# A helical minibinder against 7,8-dihydroneopterin aldolase

The starting design is an 87-residue helical minibinder modelled against bacterial 7,8-dihydroneopterin aldolase, an enzyme of folate biosynthesis. All structures and effects on binding described here are computed rather than measured.

Target sequence: MIIKINEIQLFGYHGLYEEEKENGQNFIISLSIDIDYMDNNDKIENTLDYTKILNEVKDTFNQKRYNLIESLAVAISDNLMTNKKIKSLDISIKKESPPIDAKLSSVEVNLRKIR

Starting design: LEEQLRRLEEMIQRTEADIYRLAEEMAALPRGDLRGRKAIRREMRQLQEQLQELVRAKRQVERQMERQRSRNRSRSSSSSSNRNRNQ

Folding the sequences together gives this model.
């Protein structure tokens, strides 16, 4: 069973450029989570708790500033994969429109973790 | 420890809300309002530092709670050990 949590918008200071470190920007985070389907008896403890997933993403995002968004993606995915119900995880992190570089509308990193 | 964790989570949520409110205010400022933008950026950086410290404190409390649970499990397990047999 695939569960998607789309377009989590978080504001932060991740990035290598000084303007990113000083001004911050929005980041768009999307998750695609593959779990083993089991009879969950309509109970949240038998499936993914979306609130706990969101909180883990936000806490990892806010605990430390990263120079590289791929390092941020690794940190988030590693922390989420401690939940043993997750067979695989795809994470996408996109920088929303850097203010200086008119050649780029966004920078996006995609990472997949498999158990 | 659970009360301490709850207080930290509340402070984190409030700090996050303040950061996002200020980001919206920044986006609403005229481009030529450099003094206003500088003031908001300064406040946002202070809140971001506070947020980072709060999240780190939350992680420390979470580790302490897990350590306490692990110690409780060990005490339960060791108390069930019995090797003395009659006969």
């Amino acid at each position: 069973m695939i569960i998607k949590i789309n377009e989590i918008q978080l504001f932060g200071y991740h990035g290598l450029y000084e303007e990113e470190k000083e001004n911050g920007q929005n980041f768009i985070i999307s998750l695609s989570i593959d779990i083993d389907y089991m009879d969950n008896n309509d109970k949240i403890e038998n499936t993914l708790d979306y609130t706990k997933i969101l909180n883990e993403v936000k806490d990892t995002f806010n605990q430390k500033r990263y120079n590289l968004i791929e390092s941020l993606a690794v940190a988030i995915s590693d922390n989420l994969m401690t939940n043993k119900k997750i067979k695989s995880l795809d994470i996408s992190i996109k920088k929303e429109s850097p203010p200086i570089d008119a050649k780029l509308s966004s920078v996006e990193v995609n990472l997949r973790k498999i158990r | 420890l659970e009360e301490q964790l709850r207080r930290l989570e509340e402070m984190i949520q409030r700090t996050e809300a303040d950061i996002y409110r200020l980001a919206e205010e920044m986006a609403a400022l005229p481009r030529g309002d450099l003094r206003g933008r500088k003031a908001i950026r300064r406040e946002m950086r202070q809140l971001q530092e506070q947020l980072q410290e709060l999240v780190r404190a939350k992680r420390q409390v979470e580790r302490q709670m897990e350590r306490q649970r692990s110690r409780n499990r060990s005490r339960s397990s060791s108390s069930s050990s019995n090797r003395n047999r009659n006969q």

Two binder helices meet the target. At one end of the interface, binder Ile19, Tyr20, Ala23 and Met44 gather around Phe11 on a target strand, while binder Arg45 and Gln48 lie against Tyr13 in the adjoining loop, and binder Arg41 reaches target Asn23. At the other end, the binder's second helix, from Leu51 to Glu62, runs along a polar target helix bearing Glu56, Asp59, Thr60, Asn62 and Gln63. Both chains have a Lys58: the target's pairs with binder Glu16, and the binder's with target Asp59.

Each step mutates the best binder so far, called the reference, and is judged against it.

1. Glutamine 48, which lies against target Tyr13, is mutated to asparagine. The mutation is predicted to improve binding, and this design becomes the reference. Asn48 still touches Tyr13, while the hydrogen bonds from binder Arg41 to target Asn23 and from binder Gln52 to the backbone of target Gln63 drop out. The shorter amide may fit more easily beside the ring, but the contacts do not explain the gain.

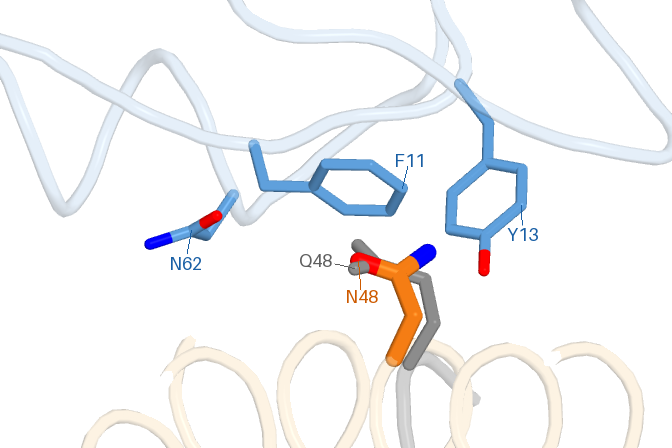
Glutamine 48 to asparagine, with the old side chain in gray, the new one in orange, and target Phe11, Tyr13 and Asn62 in blue. The close-ups each come from a single predicted structure, whose polar contacts are dashed; only those that persist from model to model count as bonds in the text.

2. Asparagine 82, near the binder's C terminus and without lasting contact with the target, becomes aspartate. Predicted affinity is about the same, and the reference stands. Asp82 also makes no stable contact, so its charge is probably too remote to matter.

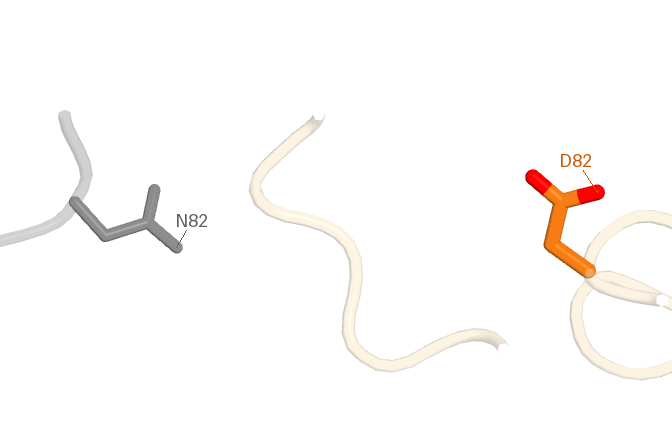
Asparagine 82 to aspartate, with the old binder laid onto the new pose and no target residue close enough to draw.

3. In the first helix, mutating glutamate 16 to leucine replaces the salt-bridge partner of target Lys58. This is expected to reduce affinity greatly and is not kept. Leu16 finds no lasting partner, and binder Tyr20 loses its contact with target Leu10, although binder Arg56 settles against target Gln63. The likely cause is that a hydrocarbon side chain offers neither charge nor hydrogen bonds to this polar patch.

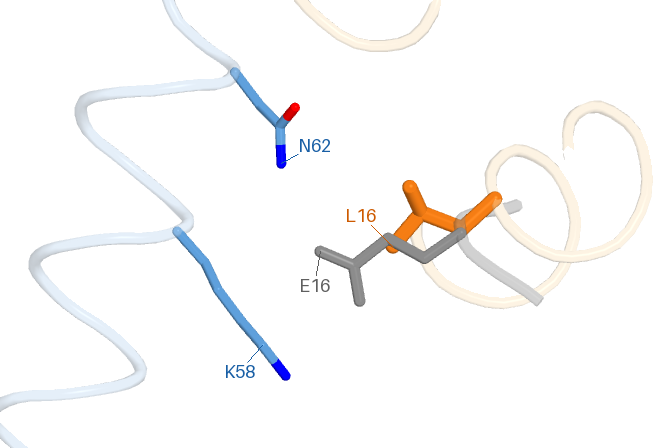
Glutamate 16 to leucine, beside target Lys58 and Asn62.

4. The second helix takes three mutations: arginine 41 to lysine, leucine 51 to valine and lysine 58 to aspartate. The old residues touch target Asn23, Asn62 and Asp59, respectively, the last through a salt bridge. The set is predicted to be severely damaging and is discarded. The binder can no longer be placed reliably, so its new contacts are unknown. Repulsion between the new aspartate and target Asp59 is plausible, but the other mutations may contribute.

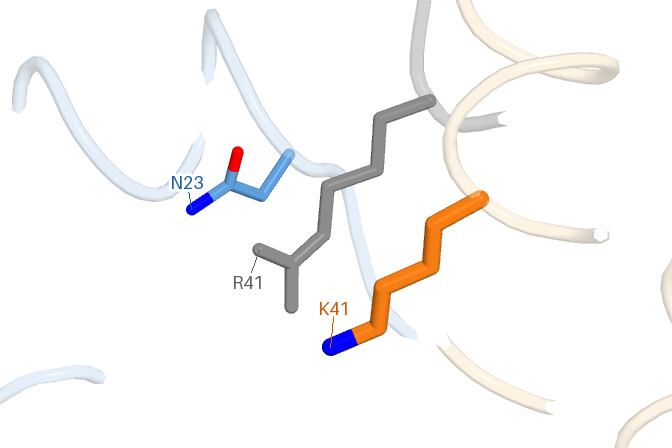
Arginine 41 to lysine, beside target Asn23.

5. This step combines glutamate 16 to arginine, arginine 45 to lysine and arginine 56 to lysine. In the reference, Glu16 pairs with target Lys58, Arg45 touches and hydrogen-bonds to target Tyr13 and Glu22, and Arg56 bonds to the backbone of target Gln63. The combination is predicted to be tolerated, leaving the reference unchanged. Arg16 forms a salt bridge with target Asp59 and hydrogen bonds to target Asn62 and the backbone of target Lys58. Lys45 holds on to Tyr13 and pairs with Glu22, whereas Lys56 only grazes Gln63. The new polar contacts may make up for those lost.

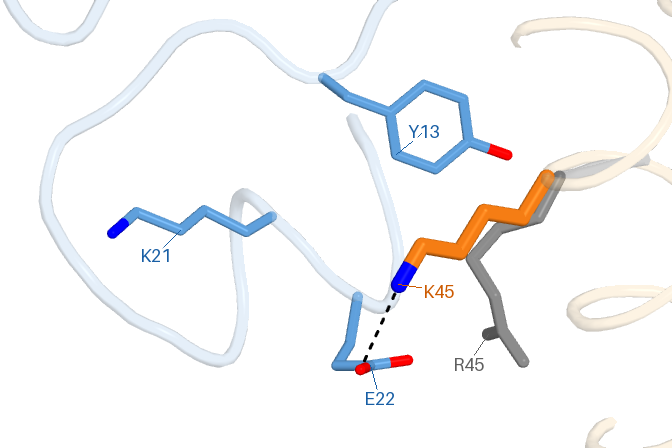
Arginine 45 to lysine, with target Tyr13, Lys21 and Glu22.

6. Arginine 45 to glutamate reverses the charge of a residue that engages target Tyr13 and Glu22. Predicted affinity is much lower, so arginine stays. Glu45 makes only glancing contact with target Tyr13 and Arg65, though binder Arg41 regains its hydrogen bond to target Asn23. Since lysine is accommodated in step 5, this site probably favors a long, positive side chain that can lie along the ring and approach acidic Glu22.

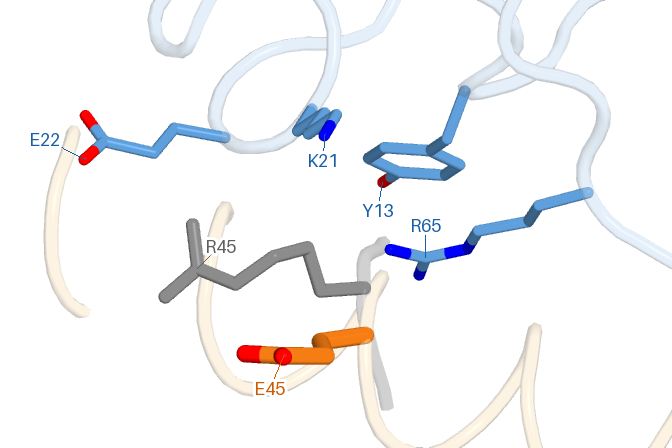
Arginine 45 to glutamate, among target Tyr13, Lys21, Glu22 and Arg65.

7. The mutations are tyrosine 20 to glutamate, leucine 51 to histidine and glutamine 52 to arginine. Tyr20 rests against target Leu10 and Phe11 and hydrogen-bonds to the Phe11 backbone, while Leu51 and Gln52 touch target Asn62 and Gln63. Together they are predicted to impair binding severely, and none is retained. No dependable bound arrangement emerges. Losing the aromatic ring at the target strand could be costly, but its effect cannot be separated from the others.

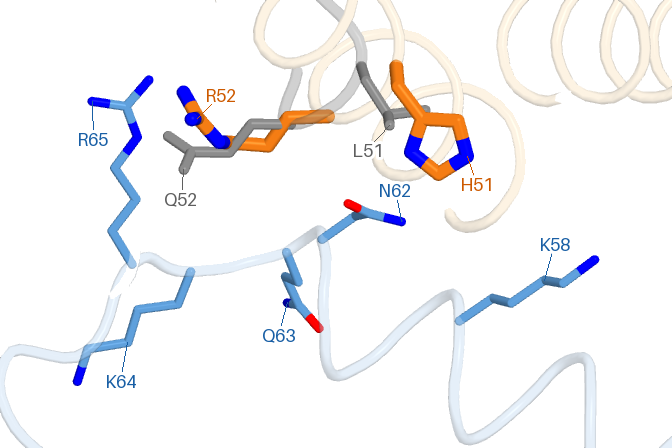
Glutamine 52 to arginine and leucine 51 to histidine, near target Asn62, Gln63, Lys64 and Arg65.

8. Glutamate 16 to serine, leucine 51 to tyrosine and glutamine 52 to lysine alter the partners of target Lys58, Asn62 and Gln63, respectively. The trio is expected to reduce affinity sharply and is set aside. The binder's position on the target becomes uncertain. Serine cannot form the salt bridge, and tyrosine may crowd Asn62, though neither explanation is tested alone.

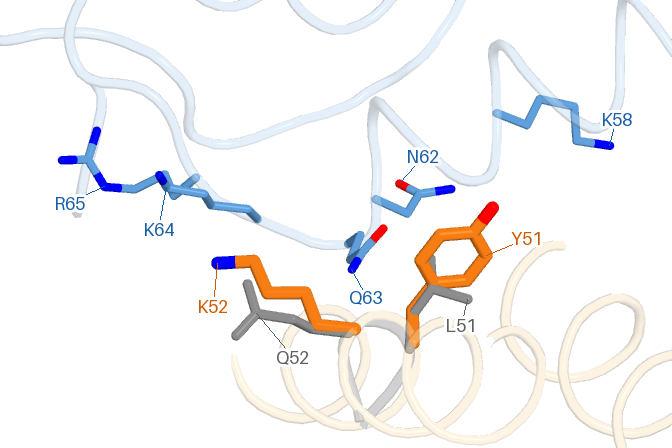
Leucine 51 to tyrosine and glutamine 52 to lysine, laid onto the earlier design's pose near target Lys58, Asn62 and Gln63.

9. Toward the C terminus, serine 74 and serine 77 both change to glycine, and asparagine 84 to leucine. None of the old residues consistently touches the target. Predicted binding is essentially unchanged, and the reference remains. The new residues also stay out of the interface, which may be why glycine, usually unfavorable in a helix, carries no evident cost.

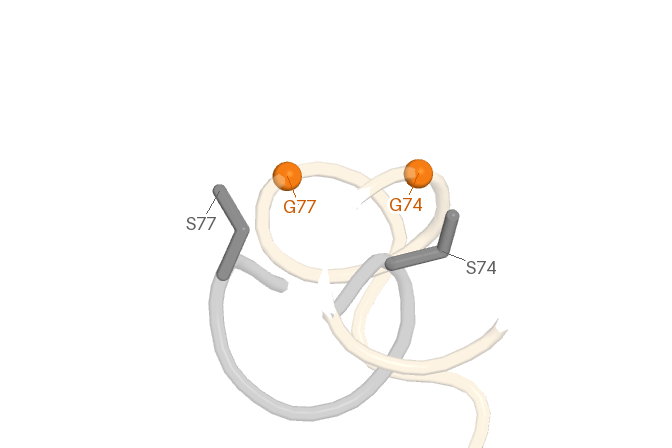
Serine 74 to glycine and serine 77 to glycine, with the old binder laid onto the new pose and no target residue in range.

10. Glutamine 13 to arginine, in the first helix, accompanies serine 77 to glycine and arginine 85 to leucine. All three positions lack a regular target partner. The mutations are predicted to be tolerated, without benefit, and are not carried forward. They create no lasting contacts, which probably accounts for the neutral result.

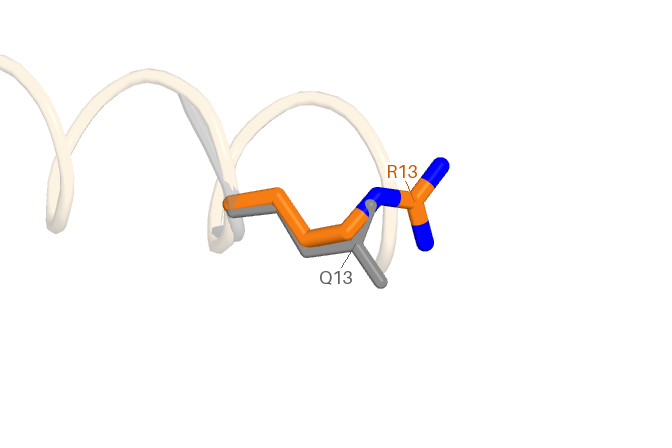
Glutamine 13 to arginine, with no target residue near enough to show.

11. Binder lysine 58, which leans on target Asp59 and forms a salt bridge with it, is mutated to glutamate. Predicted affinity is far lower, and lysine is retained. The variant has no well-defined placement on the target. An attractive charge pair has presumably become a repulsive one, a reading consistent with the aspartate introduced here in step 4.

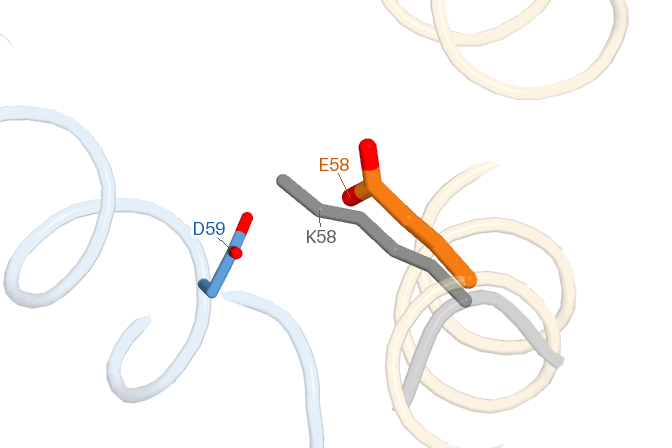
Binder lysine 58 to glutamate, laid onto the earlier design's pose beside target Asp59.

12. Valine 55, nestled against target Asp59 and Gln63, becomes tyrosine. The mutation is predicted to be highly damaging and is dropped. Tyr55 touches target Lys58, Asp59 and Asn62 but not Gln63, and binder Arg59 loses its hydrogen bond to target Thr60. The ring is probably too large for the space between the helices and disturbs the fit nearby.

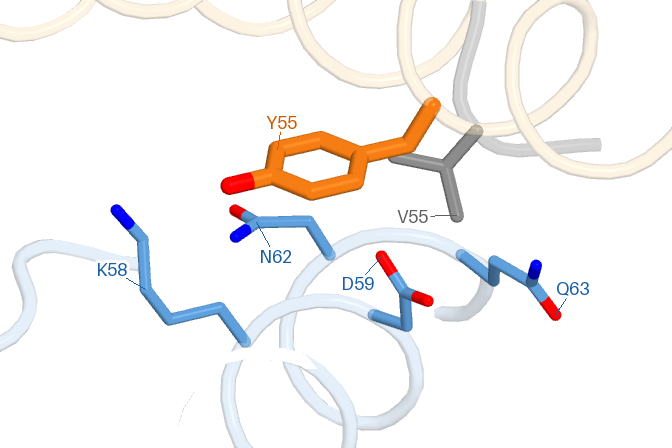
Valine 55 to tyrosine, facing target Lys58, Asp59, Asn62 and Gln63.

13. Glutamate 16 to tyrosine, asparagine 48 to arginine and arginine 56 to threonine replace residues that meet target Lys58, Tyr13 and the Gln63 backbone. This combination is predicted to impair binding greatly, so the reference holds. Tyr16 hydrogen-bonds to the backbone of target Phe11, while binder Tyr20 loses its own bond there and its contact with target Leu10. Arg48 keeps Tyr13 and reaches the backbone of target Lys21, and Thr56 bonds to Gln63. Binder Ala23 and Met26 also gain contacts, and binder Arg41 moves from target Asn23 to Glu22. These gains apparently fail to offset the lost salt bridge and the disturbance of Tyr20, though no single mutation can be blamed.

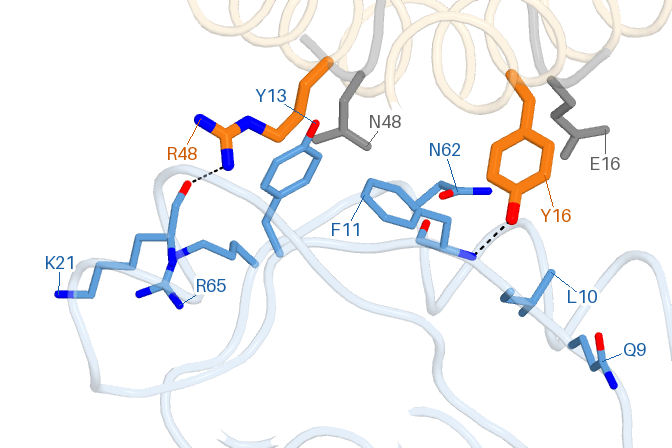
Glutamate 16 to tyrosine and asparagine 48 to arginine, with target residues including Leu10, Phe11, Tyr13 and Lys21.

14. Alanine 23 to valine, in the first helix, comes with asparagine 82 to aspartate and asparagine 84 to leucine. None of the old residues keeps steady contact with the target in the reference, although Ala23 touches target Phe11 in the starting design. The set is expected to enhance affinity, and all three mutations enter the new reference. Val23 rests against Phe11, while Asp82 and Leu84 remain outside the interface. Added nonpolar contact with the ring is the likeliest explanation, since the other two mutations appear without benefit in steps 2 and 9, but valine is not tested alone.

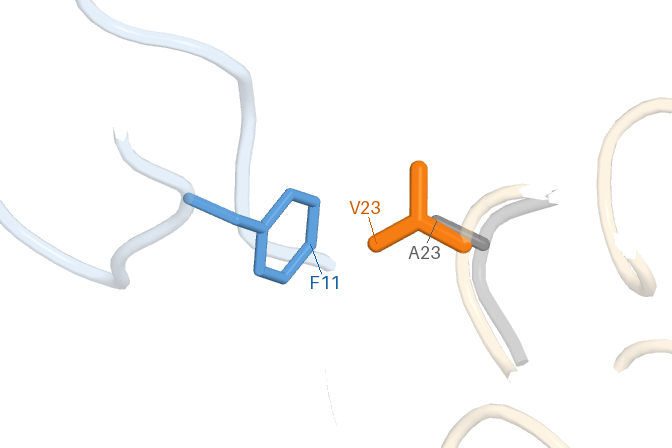
Alanine 23 to valine, beside target Phe11.

15. Asparagine 72, far along the second helix and without a stable target contact, is lengthened to glutamine. Predicted affinity hardly moves, and the reference is kept. Gln72 likewise finds no partner, so the extra methylene group probably has nothing to act on.

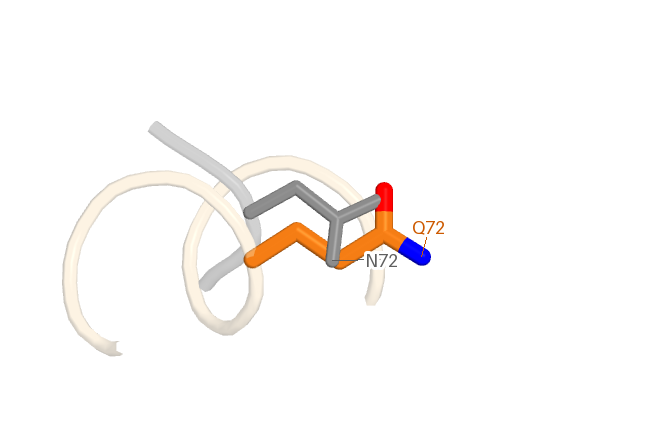
Asparagine 72 to glutamine, with no target residue close enough to appear.

16. Leucine 51, which sits against target Asn62, is mutated to serine. A large loss of affinity is predicted, and leucine stays. Ser51 scarcely reaches Asn62. Binder Glu62 is no longer close to target Asp59, but any relief of repulsion appears insufficient. Leucine's nonpolar bulk probably fills a space that serine leaves open, even though the target residue opposite is polar.

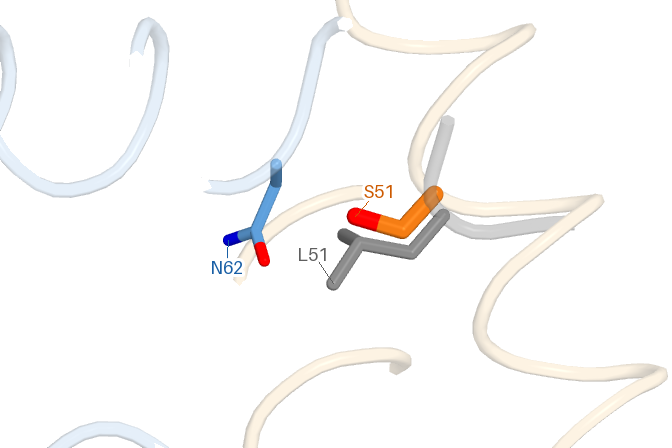
Leucine 51 to serine, opposite target Asn62.

17. Tyrosine 20 to phenylalanine, leucine 51 to proline and lysine 58 to serine change the binder's contacts with target Leu10 and Phe11, Asn62, and Asp59, respectively. The set is predicted to be severely damaging and is not adopted. The modelled complex is too uncertain for contacts to be assigned. Each mutation offers a possible cause: phenylalanine lacks the hydrogen-bonding hydroxyl, proline tends to break helices, and serine cannot form a salt bridge.

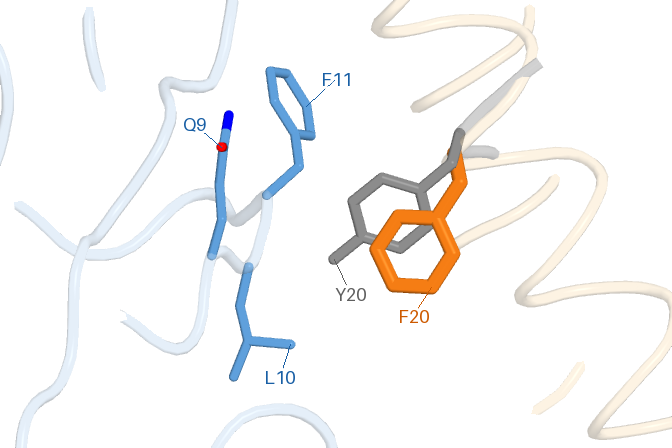
Tyrosine 20 to phenylalanine, laid onto the earlier design's pose near target Gln9, Leu10 and Phe11.

The best design overall comes from step 14, and it carries alanine 23 to valine, glutamine 48 to asparagine, asparagine 82 to aspartate and asparagine 84 to leucine. Its predicted affinity is much higher than that of the starting design, and its interface is modelled with confidence.

Final design: LEEQLRRLEEMIQRTEADIYRLVEEMAALPRGDLRGRKAIRREMRQLNEQLQELVRAKRQVERQMERQRSRNRSRSSSSSSDRLRNQ

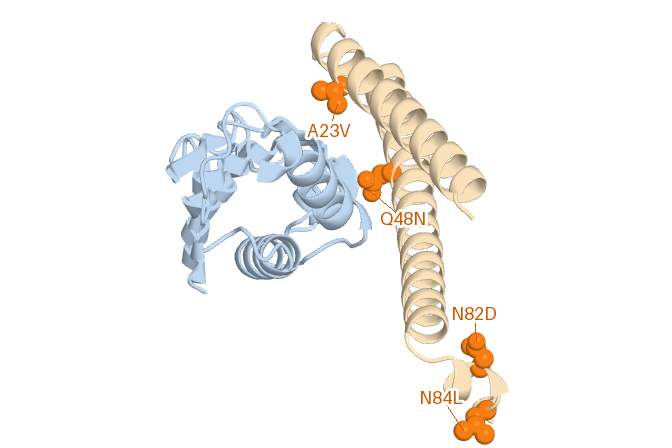
The final complex, with the target in pale blue, the binder in pale orange and the side chains that differ from the start as orange spheres.

The predictions favor a binder that covers the target's exposed aromatic rings and complements its neighboring polar helix. Around target Phe11, the favored arrangement has binder Tyr20 supplying a ring and a hydrogen bond to the strand backbone, with nonpolar Val23 and Met44 alongside. At target Tyr13, it has the compact amide of binder Asn48 and a long, positive residue at position 45 that also reaches target Glu22.

Along the target helix, the predictions favor leucine at binder position 51, a small nonpolar residue such as valine at 55, and lysine at 58 opposite target Asp59, with binder Gln52, Arg56 and Arg59 adding polar contacts. Binder position 16 appears to need a side chain that can form a salt bridge. The changes to avoid are acids at binder positions 45 and 58, leucine at 16, a bulky ring at 55 and a small polar residue at 51. The positions sampled from 72 onward make no lasting target contact and appear to leave the most freedom.